Researcher: The target is uroporphyrinogen-III synthase from Polynucleobacter: MAQIVLTRPLGQSMRLGELLAQQLPELKQIQLPLLSIVPNESPQDAKRLQELLPNIHLAVFVSPNAIECTMRLLKADWPTTVPIAVVGGGSVEALERRGITVDNGYQIYYPKEPENWDSEGLWAELKKVSVHWANQHILFLKGAGGRAWLSEQLLREGAQIHHLETYRRVPLSKDAPVWQLLKTVSPEETACLMTSSEGVRHMTDVLKEMQPWGQEWLNLATMICSHPRIAQTAKELGFKKVECCNAGDNQLVLASQRWIQQLK

The starting design is an 84-residue minibinder: SLLKSLKKIVKKPTSKEFKVISEVAEEYGFSEEEKGILLEEIKKSKNMKELIEKLKEKTDKSIEDLEDFFFELEEALQELKREQ

Co-folded model of the target and the binder:
Amino acid sequence: MAQIVLTRPLGQSMRLGELLAQQLPELKQIQLPLLSIVPNESPQDAKRLQELLPNIHLAVFVSPNAIECTMRLLKADWPTTVPIAVVGGGSVEALERRGITVDNGYQIYYPKEPENWDSEGLWAELKKVSVHWANQHILFLKGAGGRAWLSEQLLREGAQIHHLETYRRVPLSKDAPVWQLLKTVSPEETACLMTSSEGVRHMTDVLKEMQPWGQEWLNLATMICSHPRIAQTAKELGFKKVECCNAGDNQLVLASQRWIQQLK
Amino acid sequence: SLLKSLKKIVKKPTSKEFKVISEVAEEYGFSEEEKGILLEEIKKSKNMKELIEKLKEKTDKSIEDLEDFFFELEEALQELKREQ
């Protein structure tokens, strides 16, 4: 039975998966998110978030991923008593998809003009909202990493800064169960949709650690790459069957159609 | 603004700031060709909304990943600025 491996982060594979299921229902789909957003699911951090929110005067979400992962961690509606700040329109849209809007009683701050969709623009907006940040409790909801420039501006104004890392951007663990699933399928009947050169590098690193099975995959599986540079990376790293298509979900579906027809 | 800063940086390909753009882009999975697209769209775009929309059209990146990318890029550039 032929398989298509989707290698994007899980949140980015839904439309592609639906198109493949609609147009190529005979293909089994395997999710192999080589570089992914890994939500924080710590019960301790969920409890900490719930305990912090009643005393938080402003919550800053640094990206749409921070919004989705925070709401996943909280497992409850965001309280209308905690104002929200976001940097750009993608985050506003993520809030709106969850019913978090001004019309529904939320206070939402963001730079209205698209030229100001950055941390400096948000800081300018926040300075309009309050002249007194001293002793205000500000919660920063972000991915794992260093300090945010915006939090340092607020800290210099006397704010009490709280950070919660609600996700990580990680390579898929070599111990992830899906690698064992891949050992149960025939690589000759498998195509991987590759949309990132970093993803190709990570897959190769994992395969080279899983000898002799990994070498069988390098030799026999088909890499359908959405860009010539990704295809070149795959060839340089040792994949023997590499095809290239144009970027975009529809182009990946067309390339998958061509590939499965060639298997016959 | 971030976009105004990026437009200045892309004109100086030997600078430390330009190297930071390249490094953060690689961390976010930009291929060499996609880095070229990033640099071109930085030059052409009028605002961050237009920049993000063009990159979504021309690369394999989602709006979500692009907003994460630009947030982290801004942070890296601000950190470099403080070290100077």

Where does it sit?

Modeller: Its fifth helix lies across target V62 to N65, G90, S119 and W149, while binder residues 47 to 49 meet the target's P114 loop. Every structure and binding verdict here is computed, not measured.

Researcher: Binder M48, in helix 4, touches target W117 and shares a backbone hydrogen bond with P114. Does M48V damage the interface?

Modeller: No, predicted binding holds, and the working design keeps methionine. Valine only grazes both residues, but new salt bridges from binder E27 and E72 to target R147 may compensate.

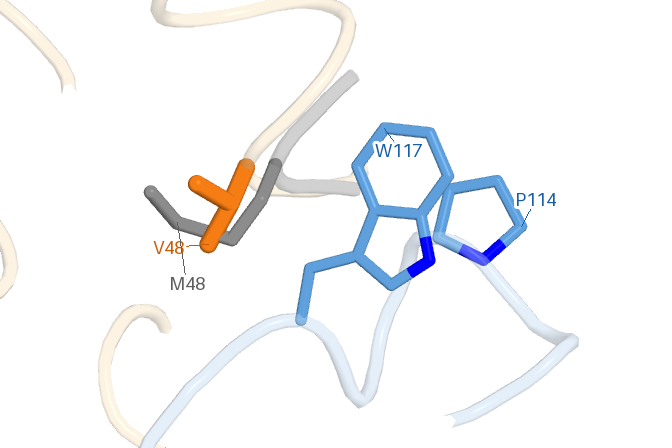
M48V beside target P114 and W117, with the old side chain gray, the new one orange and target residues blue. These views use one predicted model apiece and draw its polar contacts as dashes; some don't hold up in repeat predictions, and the text doesn't count them.

Researcher: Binder S31, in a loop, rests against target R229. Can I order S31D without losing binding?

Modeller: Yes, binding is predicted to improve, so S31D joins the working design. The aspartate finds no lasting partner at this step, leaving the gain unexplained.

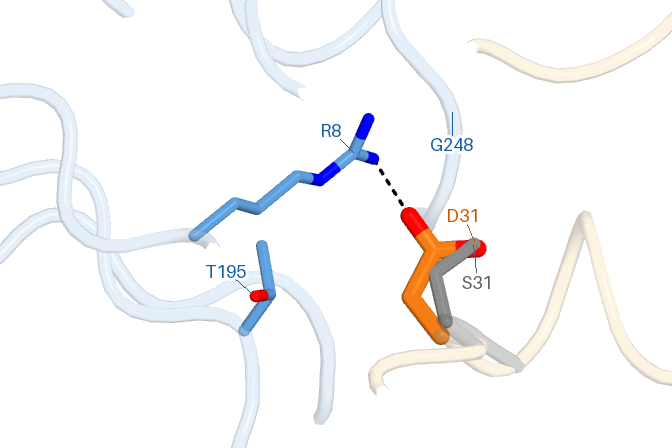
S31D near target R8, T195 and G248, with the old binder superimposed on the new pose.

Researcher: Binder L2, in helix 1, touches target D118 and hydrogen-bonds to it through the backbone. True or false: L2K boosts affinity.

Modeller: False; predicted affinity falls, so leucine stays. Lysine still touches D118, but the hydrogen bond disappears, which may outweigh any charge attraction.

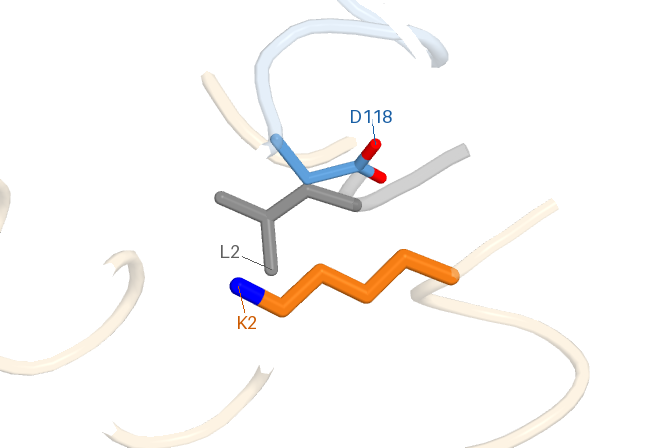
L2K beside target D118.

Researcher: In binder helix 5, D65 grazes target Q12, I37 and N65, while E75 touches target W149 and hydrogen-bonds to its backbone. With D65N and E75V, would the binder hold more firmly?

Modeller: No, less firmly in the prediction, and neither is kept. Asparagine brushes Q12, and valine meets target G146. Losing the W149 bond or two negative charges could be responsible, but the substitutions cannot be separated.

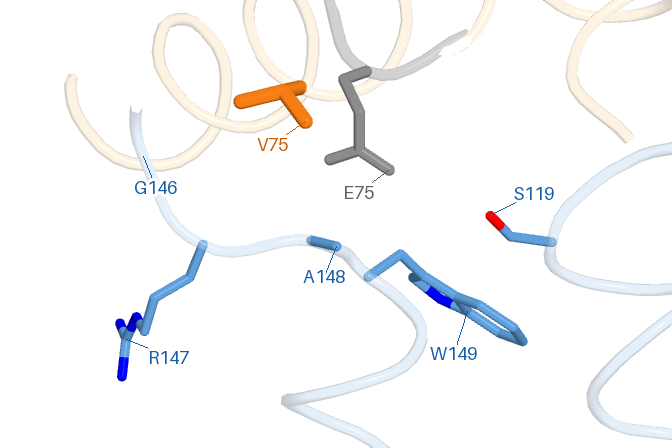
E75V among target S119 and G146 to W149.

Researcher: Binder E32, in helix 3, has no consistent partner, and loop residue N47 lies against target P114 and E115. Does E32L with N47Q weaken or strengthen binding?

Modeller: The pair weakens modelled binding and is dropped. Leucine finds no partner, and glutamine only skims those two residues. That looser fit may outweigh new salt bridges elsewhere, though either substitution could be responsible.

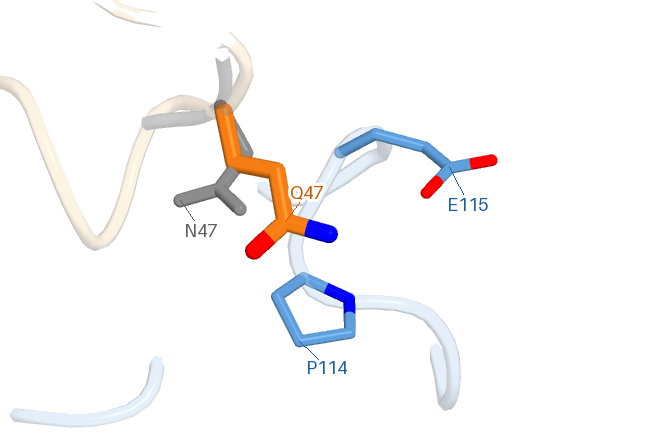
N47Q beside target P114 and E115, with the old binder superimposed on the new pose.

Researcher: Binder E67, in helix 5, touches target P64, G88 and G90, and hydrogen-bonds to the G90 and S91 backbone and the S91 side chain. Does E67Q damage the interface?

Modeller: Yes, predicted binding suffers greatly, so glutamate stays. Glutamine retains only the P64 contact. A carboxylate probably suits the backbone NH groups at the start of this target helix much better than a neutral amide does.

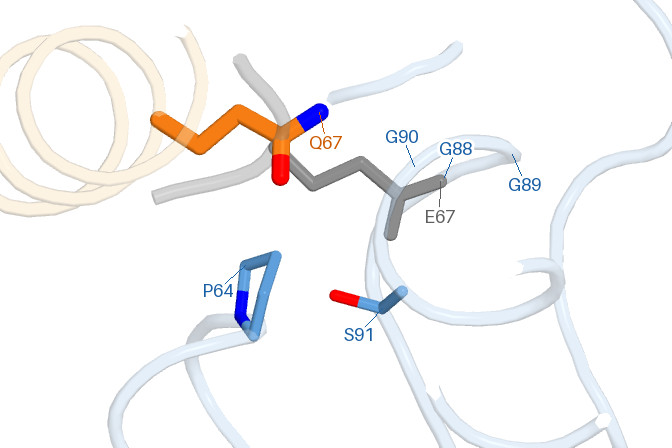
E67Q beside target P64 and G88 to S91.

Researcher: Next door, binder D68 touches and hydrogen-bonds to target S63 and N65. Can I order D68Y without losing binding?

Modeller: No, binding is expected to drop sharply, so aspartate stays. Tyrosine leans on target V62 and S63 without those bonds, and contacts with target R169, P114 and W117 are lost elsewhere. The bulky ring probably shifts the binder.

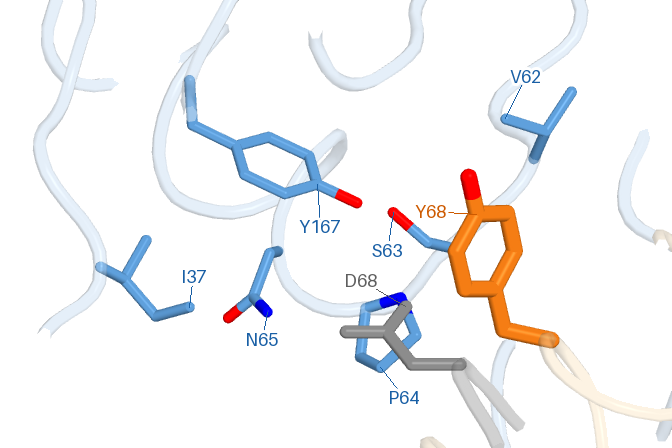
D68Y among target I37, V62 to N65 and Y167.

Researcher: Binder V24, in helix 2, makes no sustained target contact. True or false: V24A boosts affinity.

Modeller: True, predicted affinity rises, and V24A enters the working design. Alanine makes no sustained contact either, so the contacts do not explain it.

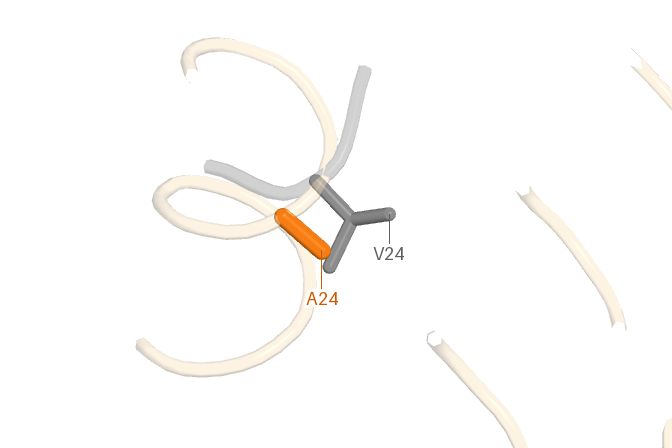
V24A, with no target residue near enough to show.

Researcher: Binder N47 still lies against target P114 and E115, and E72, in helix 5, lacks a regular partner. With N47G and E72R, would the binder hold more firmly?

Modeller: Yes, more firmly in the prediction, and both carry forward. Glycine brushes E115, and arginine brushes target G146. Binder M48 and K49 gain backbone-to-backbone hydrogen bonds with E115 and P114 respectively. Glycine's flexibility may let the backbones pair, but neither substitution can take the credit alone.

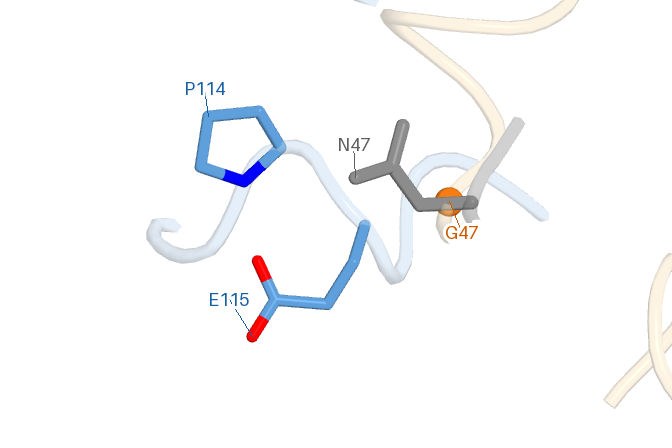
N47G beside target P114 and E115.

Researcher: Binder F71, in helix 5, nestles against target V62 and A148. Does F71S weaken or strengthen binding?

Modeller: It weakens predicted binding severely and is dropped. The binder can no longer be placed reliably, so new contacts are unknown. Small, polar serine probably cannot replace the ring's hydrophobic packing.

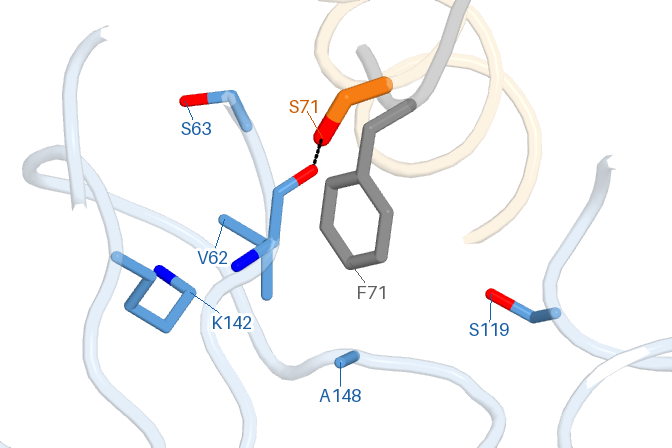
F71S among target V62, S63, S119, K142 and A148.

Researcher: Does F71L, at that same contact with V62 and A148, damage the interface?

Modeller: Yes, modelled binding suffers badly, so phenylalanine stays. The placement is again uncertain. Since leucine is also hydrophobic, the site seems to need the ring's size or flat shape.

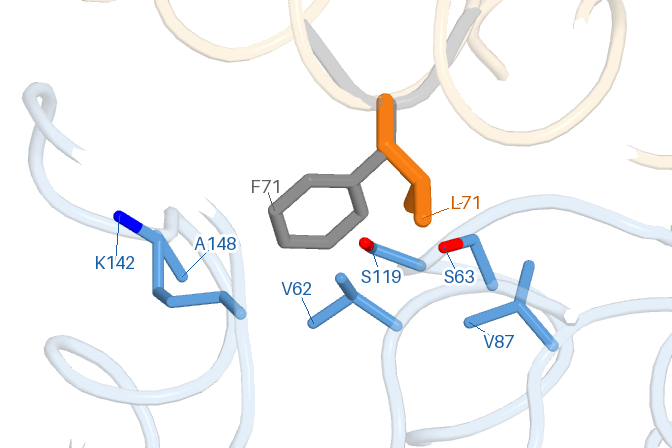
F71L superimposed on the earlier pose, near target V62, V87, K142 and A148.

Researcher: Binder E26, in helix 2, grazes target L35, and E79, in helix 5, has no stable partner. Can I order E26H with E79R without losing binding?

Modeller: No, a large drop is predicted, and neither is kept. No dependable arrangement emerges. Replacing two acids may be unfavorable near target arginines such as R147, but this step isolates neither substitution.

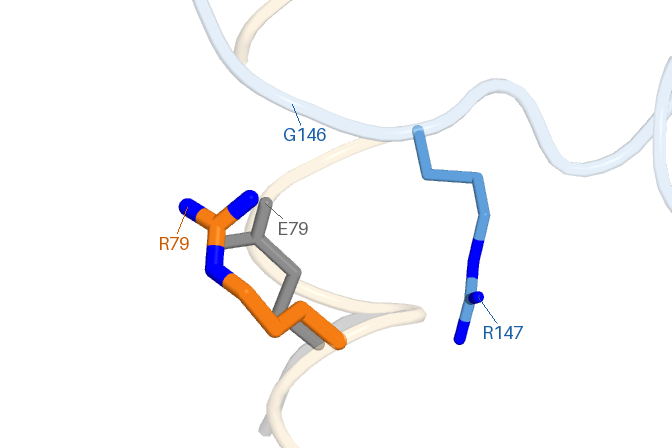
E79R superimposed on the earlier pose, near target G146 and R147.

Researcher: Binder L3, in helix 1, lightly brushes target D118. True or false: L3V boosts affinity.

Modeller: False; predicted affinity stays about level, and the working design is unchanged. Valine loses that faint contact, which probably contributes little.

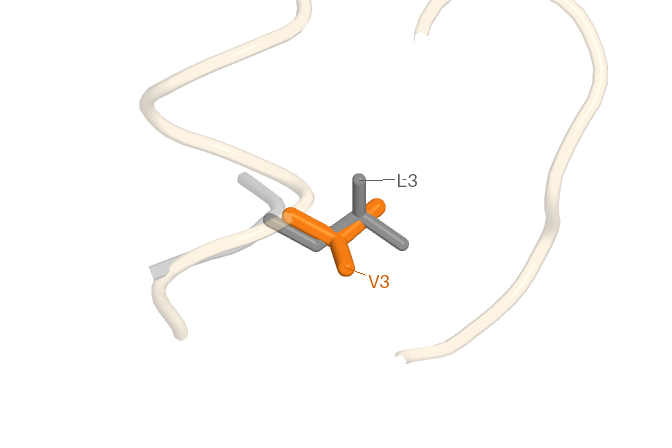
L3V, with no target residue near enough to show.

Researcher: Binder Y28, in helix 2, lies against target R169, and its backbone hydrogen-bonds to target Q12. With Y28Q, would the binder hold more firmly?

Modeller: No, far less firmly in the prediction, so tyrosine stays. The complex is too uncertain to read contacts from. Glutamine offers the same backbone, so the missing ring against R169 is the likelier cause.

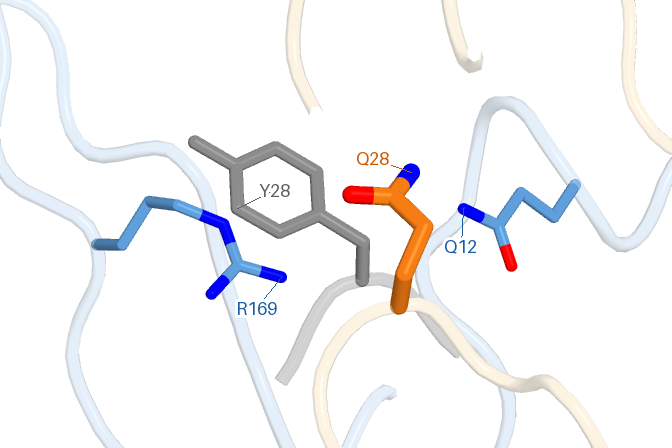
Y28Q beside target Q12 and R169.

Researcher: Which design comes out best overall?

Modeller: The one carrying V24A, S31D, N47G and E72R, predicted to bind far better than the start, with a confidently modelled interface: SLLKSLKKIVKKPTSKEFKVISEAAEEYGFDEEEKGILLEEIKKSKGMKELIEKLKEKTDKSIEDLEDFFFRLEEALQELKREQ

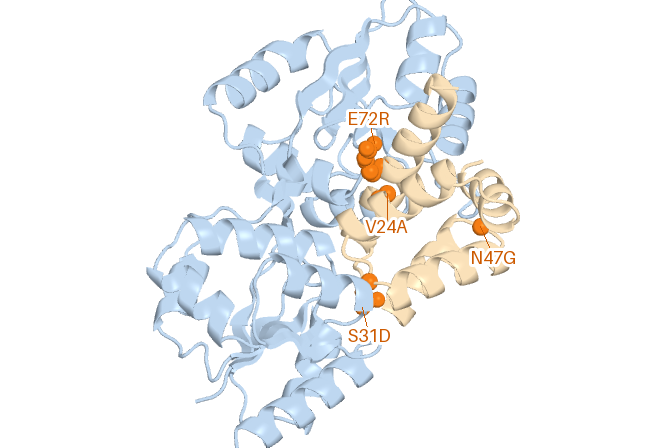
The final complex, with the target pale blue, the binder pale orange and side chains that differ from the start as orange spheres.

Researcher: What does this target want from a binder?

Modeller: The predictions favor three anchors on binder helix 5: glutamate at 67 for target G90 and S91, a small hydrogen-bonding aspartate at 68 for target S63 and N65, and phenylalanine at 71 against target V62 and A148. They also favor tyrosine at 28 against target R169, and leucine over lysine at 2.

Around those anchors, they prefer alanine at 24, aspartate at 31, and glycine at 47 together with arginine at 72, while positions 3 and 48 tolerate valine. They argue against neutralizing 67, putting a bulky ring at 68, or removing the rings at 28 and 71. Replacing the acids at 65 and 75 or at 26 and 79, or combining E32L with N47Q, also looks unfavorable, though that evidence applies only to the pairs.